Researcher: The target is a probable phospholipid hydroperoxide glutathione peroxidase from Mesangiospermae: MASQSKTSVHDFTVKDAKGQDVDLSIYKGKLLLIVNVASQCGLTNSNYTELSQLYDKYKNQGLEILAFPCNQFGAQEPGDNEQIQEFACTRFKAEFPIFDKVDVNGDNAAPLYKHLKSSKGGLFGDSIKWNFSKFLVDKEGNVVERYAPTTSPLSIEKDIKKLLETA

The starting binder is: QLSEDDEVYLLEYYFDEENNEYKALLVLKREGGQPYEAFIAYNVKTGELKVELAPIDEKDFEQFR

Computed backbone of the complex, before any changes:
């Protein structure tokens, strides 16, 4: 059989903030919102605030938010994983998982992000354009939507509710 | 072409030294039209200007007004 590259987000392994492997198959049956984040972006305060609101509202209904720090957009995520965790937790009460810092574009892009981009391209190409690009992944691990950096997390709530209500 | 009644808001910009480009994120709305986010890259070595537009909801545009 011709090998297809990984077709489900659940087929990927990422690193947590402590450098430990996390097999994303642990999120089978969860709706995932995957976001590249930064601490020093003009979009930071609104996005973290609203992501925390969504997580608080839907975490017990099957939503998981997977945040990936990335320094590729204006070097706006310069801190190490501990600094990033403290910033998110103390400023925004972020309880969703924040993973090891990754590249999202270029040759060294995380395999997960290569998959996300190939699954849902933007209007003028696949590359991630800015901090706070968002991908929605259904409970079977299929990438179902991509949202622009300026799309607020609360604007995604309608899609989240719809997908949580379906199997 | 934008007019005086169109809205344009620069949200952020930076210089990408690796690619010799100024990169900018902005939102814009022509009068009575669909709002957009715009990604701009201007290469200071070649003079090439790249503009990429993506539609956004009116609600998302209003947060930057």
């Amino acid at each position: 059989m011709a090998s297809q590259s990984k077709t489900s987000v659940h087929d990927f392994t990422v690193k947590d903030a402590k450098g430990q492997d996390v097999d994303l198959s642990i999120y089978k049956g969860k709706l995932l919102l995957i976001v590249n984040v930064a601490s020093q972006c003009g979009l930071t305060n609104s996005n973290y605030t609203e992501l925390s609101q969504l997580y608080d509202k839907y975490k017990n209904q099957g939503l998981e938010i997977l945040a990936f720090p990335c320094n590729q957009f204006g070097a706006q995520e310069p801190g190490d994983n501990e600094q990033i965790q403290e910033f998110a937790c103390t400023r925004f009460k972020a309880e969703f998982p924040i993973f090891d810092k990754v590249d999202v574009n270029g040759d060294n892009a995380a395999p997960l992000y290569k998959h996300l981009k190939s699954s849902k391209g933007g209007l003028f190409g696949d590359s991630i354009k800015w901090n706070f690009s968002k991908f929605l992944v259904d409970k079977e691990g299929n990438v179902v939507e991509r949202y622009a950096p300026t799309t607020s997390p609360l604007s995604i709530e309608k899609d989240i509710k719809k997908l949580l209500e379906t199997a | 072409q934008l007019s005086e009644d169109d809205e344009v808001y620069l949200l952020e910009y930076y210089f990408d030294e690796e690619n010799n480009e100024y990169k900018a994120l902005l939102v814009l709305k022509r009068e009575g039209g669909q709002p957009y986010e715009a990604f701009i890259a201007y290469n200071v070595k070649t003079g090439e200007l790249k503009v990429e537009l993506a539609p956004i909801d009116e609600k998302d545009f209003e947060q930057f007004r």

Modeller: All structures and outcomes here are model predictions, unchecked by experiment.

Researcher: What do the binder mutations Y to F at position 14 and K to R at 23 do to predicted binding?

Modeller: Nothing. On the first strand, F14 keeps the tyrosine's contacts with target F73, G74 and W130, so the hydroxyl seems dispensable. R23, on the second, leans more on W130, while binder E37 loses its hydrogen bond to the backbone of target T150. The parent sequence stays.

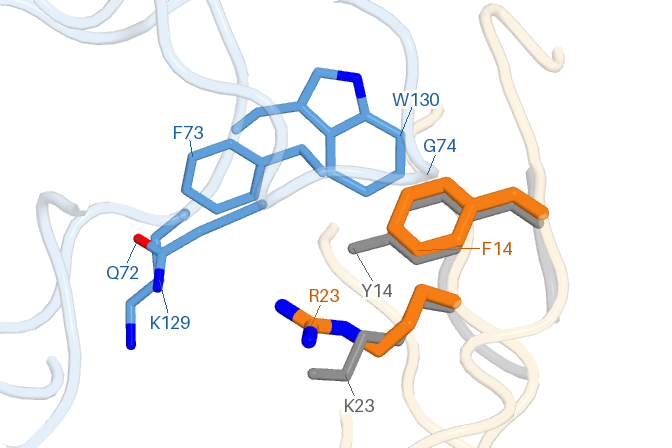
Y to F at 14 and K to R at 23 near target F73, G74 and W130, with old side chains gray, new ones orange and target residues blue. Here and below, any dashes link polar atoms that lie close in one sampled model; the discussion ignores those that don't recur across predictions.

Researcher: Are L to W at position 25 and E to I at 37 deleterious?

Modeller: Yes, severely, in the prediction; no reliable complex forms. Binder L25 rests against target W130 and T150, and E37, on the third strand, hydrogen-bonds to T150. Tryptophan may crowd the site, and isoleucine's side chain cannot hydrogen-bond.

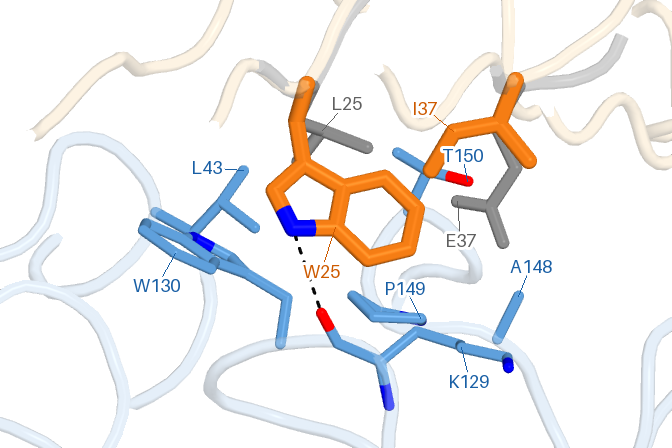
L to W at 25 and E to I at 37 near target W130 and T150.

Researcher: With A to L at position 24 and Q to T at 63, is binding tightened or loosened?

Modeller: Neither, as modelled. Binder residue 24 only grazes target W130 either way, though neighbouring K23 now packs there. In the binder's helix, T63 loses glutamine's hydrogen bond to the target T150 backbone, apparently at little cost.

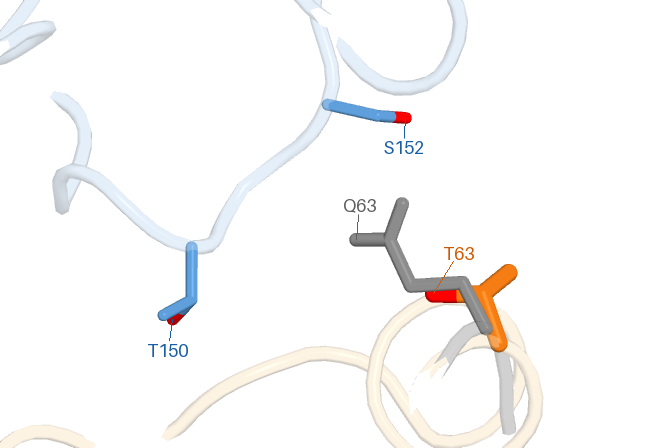
Q to T at 63 near target T150 and S152.

Researcher: Do E to V at position 12 and E to K at 37 improve binding?

Modeller: No, a large predicted regression, with no dependable pose. Binder E12 lies against target C41 and W130 and hydrogen-bonds to Q76 and the G42 backbone. Valine cannot replace those bonds, and lysine reverses the charge facing target T150. Either could be responsible.

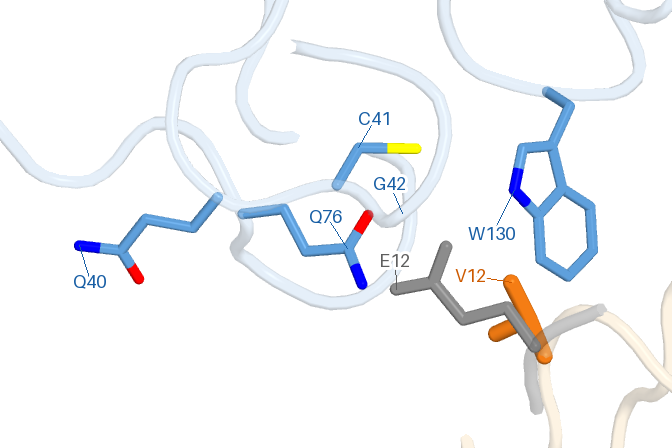
E to V at 12, overlaid on the parent's pose near target G42, Q76 and W130.

Researcher: Would K to M at position 23 and I to E at 56 make a stronger or weaker candidate?

Modeller: Much weaker, it seems, as the model cannot place the binder reliably. Binder K23 only brushes target W130, and the loop residue I56 only brushes T150, so these contacts don't explain it.

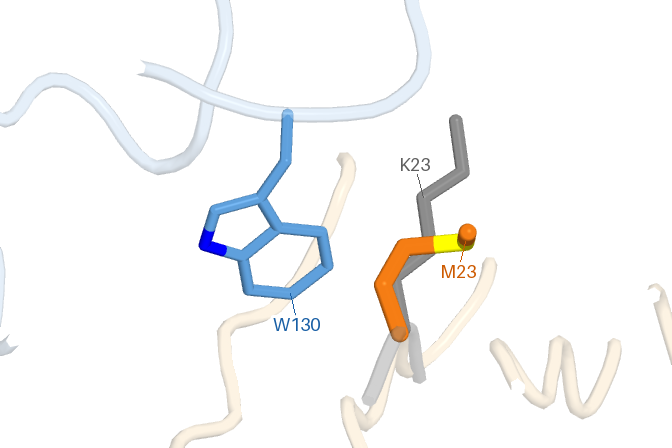
K to M at 23, overlaid on the parent's pose near target W130.

Researcher: In brief, what follows from E to P at position 12 and E to L at 37?

Modeller: A steep predicted decline, with the pose unresolved. Both carboxylates go, the ones that bond to target G42, Q76 and T150. Proline may also distort the binder's first strand.

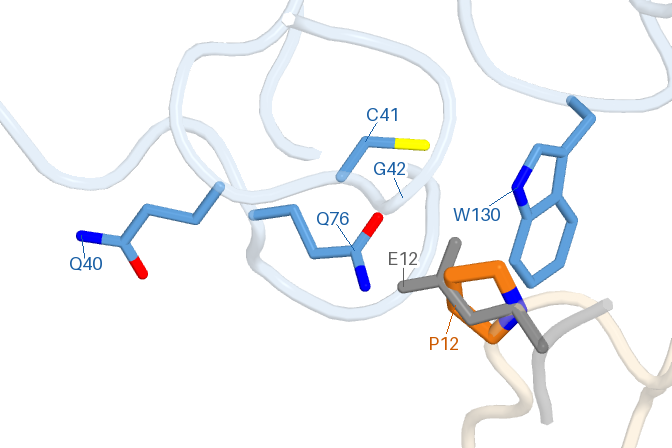
E to P at 12 near target C41, G42, Q76 and W130.

Researcher: Are E to M at position 37 and E to D at 52 harmful?

Modeller: Yes, very, by the prediction, which finds no convincing complex. Methionine is a poor hydrogen-bond partner for target T150. Binder E52, on the fourth strand, packs against target F124 and forms a salt bridge with K129, which the shorter aspartate may struggle to reach.

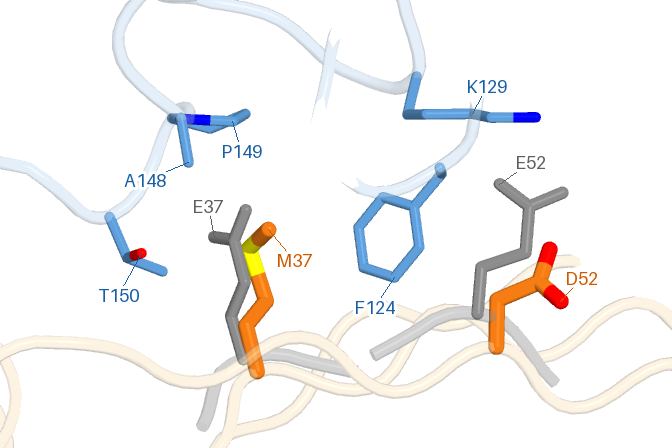
E to M at 37 and E to D at 52 near target F124, K129 and T150.

Researcher: Do E to Q at position 12 and L to I at 25 tighten or loosen binding?

Modeller: Loosen it, by the look of the prediction. Binder I25 keeps leucine's contacts, while Q12 holds the bond to target G42 but loses the one to Q76. That suggests the charge helps, though isoleucine's branching could also matter.

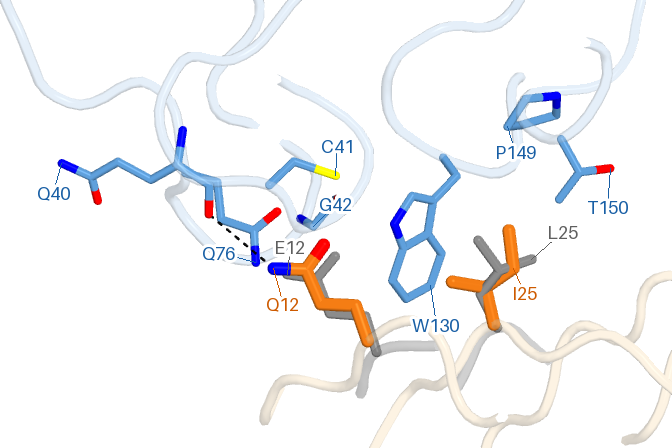
E to Q at 12 and L to I at 25 near target G42, Q76, W130 and T150.

Researcher: Are L to W at position 25 and F to Y at 64 an improvement?

Modeller: No, a major computed regression, leaving no trustworthy pose. Binder F64 packs against target L43 and T150, where a hydroxyl may be unwelcome. Both mutants carrying W25 fare badly, which suggests limited room there without proving it.

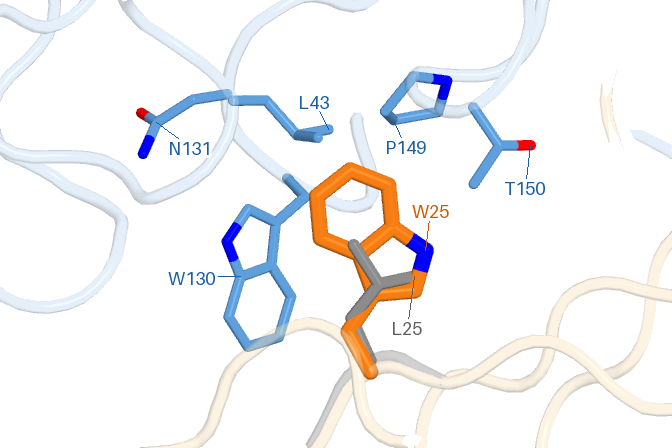
L to W at 25 near target W130, P149 and T150.

Researcher: Is the candidate stronger or weaker with Q to G at position 1 and F to Y at 39?

Modeller: Stronger, the model suggests, and this mutant becomes the parent sequence. Binder residue 1 has no lasting target contact either way. On the third strand, Y39 keeps target K129 and W130 but leaves P149, and binder E37 loses its bond to the T150 backbone. A polar ring may suit the neighbouring lysine, but the contacts don't account for the gain.

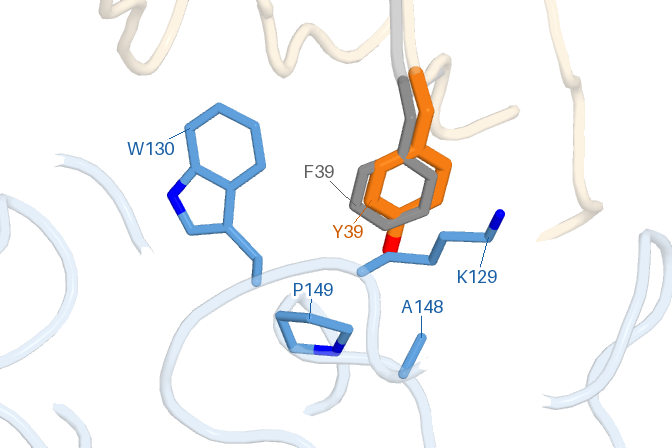
F to Y at 39 near target K129, W130 and P149.

Researcher: Briefly, what is the effect of E to D at position 12 and Q to R at 63?

Modeller: A large predicted improvement, so both join the parent sequence. Binder D12 keeps the bonds to target G42 and Q76, adds one to W130 and packs against G42, while binder L11 now meets target L43. R63 trades the T150 backbone bond for a salt bridge with target E50, plus packing and a hydrogen bond at S152. A snugger acid and a new charge pair could both contribute.

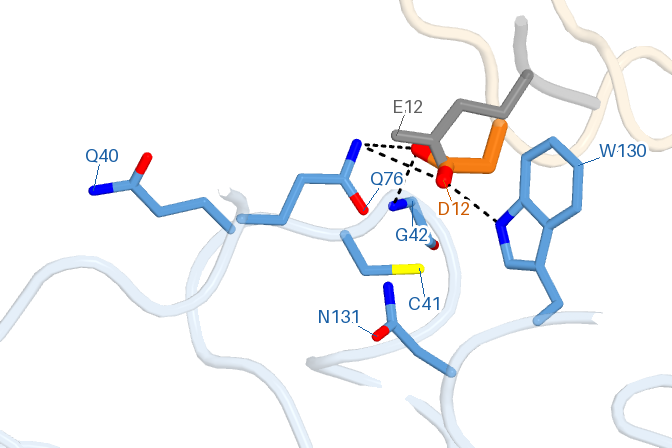
E to D at 12 near target G42, Q76 and W130.

Researcher: Are E to D at position 17 and I to M at 56 deleterious?

Modeller: No, they are predicted to be neutral. Both sit in binder loops: 17 stays clear of the target, and 56 still just skims target T150.

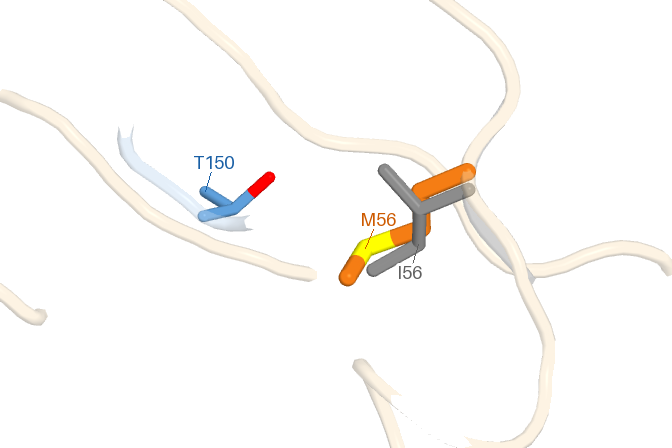
I to M at 56 near target T150.

Researcher: With L to M at position 53 and A to G at 54, is binding tighter or looser?

Modeller: Seemingly neither, in the model. On the binder's fourth strand, 53 grazes target F124 as before. G54 lacks the methyl that packed on F124, and only brushes it and L123, so that packing looks expendable.

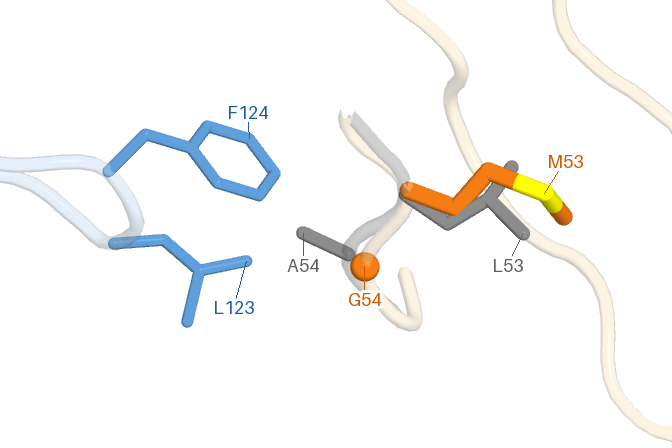
L to M at 53 and A to G at 54 near target L123 and F124.

Researcher: Does pairing A to G at position 54 with I to M at 56 improve things?

Modeller: No; predicted binding is neither better nor worse. Again these binder residues make only glancing contact with target L123, F124 and T150.

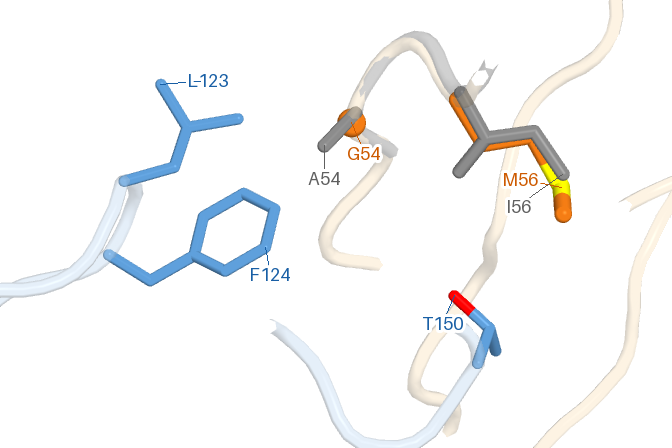
A to G at 54 and I to M at 56 near target L123, F124 and T150.

Researcher: Would D to Y at position 12 and Y to F at 14 be stronger or weaker?

Modeller: Far weaker, it is predicted, with no settled pose. Binder F14 was tolerated earlier, so suspicion falls on Y12, a bulky ring replacing the small acid that bonds to target G42, Q76 and W130.

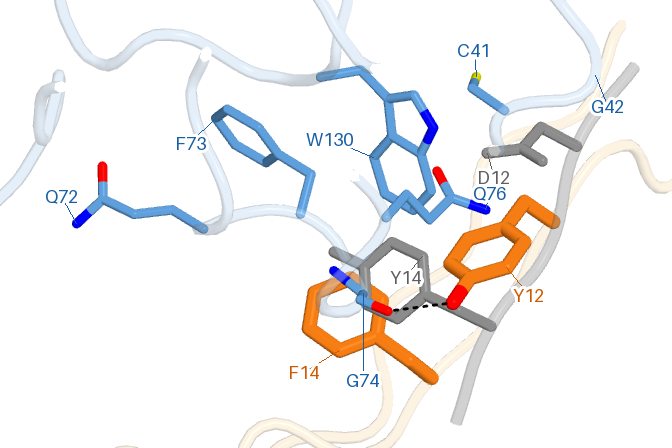
D to Y at 12 and Y to F at 14 near target G42, F73, Q76 and W130.

Researcher: In short, what comes of D to S at position 12 and E to P at 37?

Modeller: A sharp computed decline. Binder S12 keeps target W130 but loses C41, G42 and Q76, and P37 touches target T150 without bonding. Binder A54, D60 and R63 also shed contacts. New bonds from the binder's Y13 backbone to Q76 and its D60 to S152 evidently don't compensate.

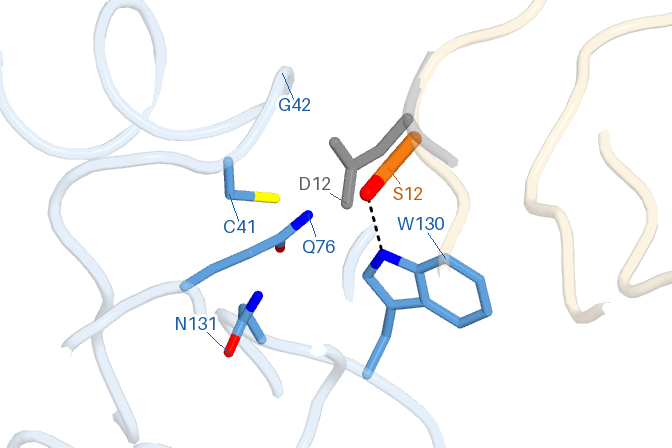
D to S at 12 near target G42, Q76 and W130.

Researcher: Are A to T at position 54 and K to A at 59 harmful?

Modeller: Yes, by the prediction. Binder T54 and Y39 both lose target F124, and A59, in the helix, loses lysine's packing against target S155. Since glycine was tolerated at 54, threonine's bulk or the missing lysine seems likelier to blame than the lost alanine contact.

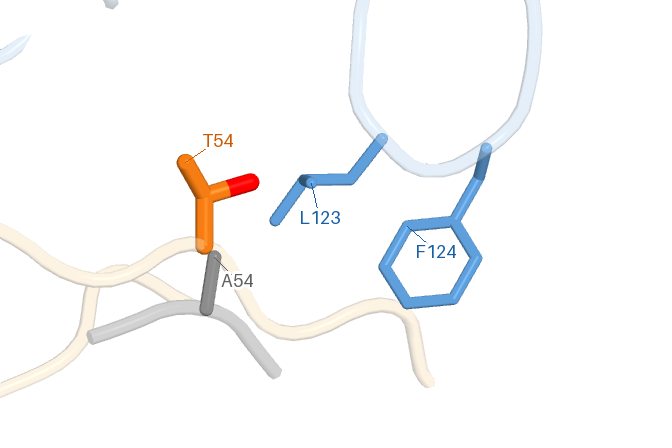
A to T at 54 near target L123 and F124.

Researcher: Do D to P at position 12 and K to P at 23 tighten or loosen binding?

Modeller: Loosen it greatly, as modelled, and no credible pose remains. The binder gives up D12's hydrogen bonds and K23's packing on target W130, and prolines in two strands probably disturb its sheet.

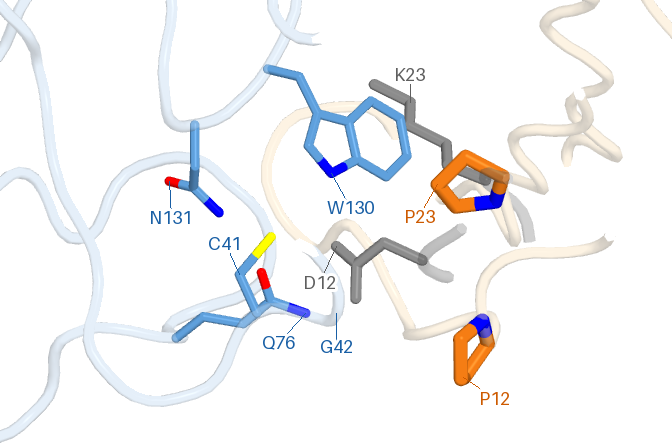
D to P at 12 and K to P at 23, overlaid on the parent's pose near target G42, Q76 and W130.

Researcher: Which design is best overall, and what does this target want?

Modeller: The parent sequence carrying G1, D12, Y39 and R63, predicted to bind far better than the start, with a confidently modelled interface: GLSEDDEVYLLDYYFDEENNEYKALLVLKREGGQPYEAYIAYNVKTGELKVELAPIDEKDFERFR

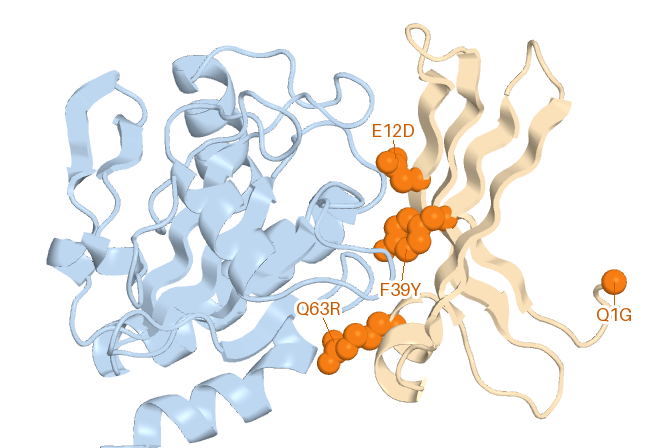
The final complex, with the target pale blue, the binder pale orange and side chains differing from the start as orange spheres.

The predictions favor an acid at binder position 12, aspartate in the best design, bonding to target G42, Q76 and W130. Around W130 they favor aromatic rings at binder 14 and 39 and leucine at 25. Binder E37 bonds to target T150 and E52 pairs with K129. In the binder's helix, R63 pairs with target E50, K59 and D60 meet S155, and F64 covers L43.

They disfavor replacing E37, removing the charge at 12, tryptophan at 25 and prolines in the strands, although each was seen only alongside another mutation. Peripheral positions accept conservative changes, but the mutant with M23 and E56 warns that light contact does not guarantee tolerance.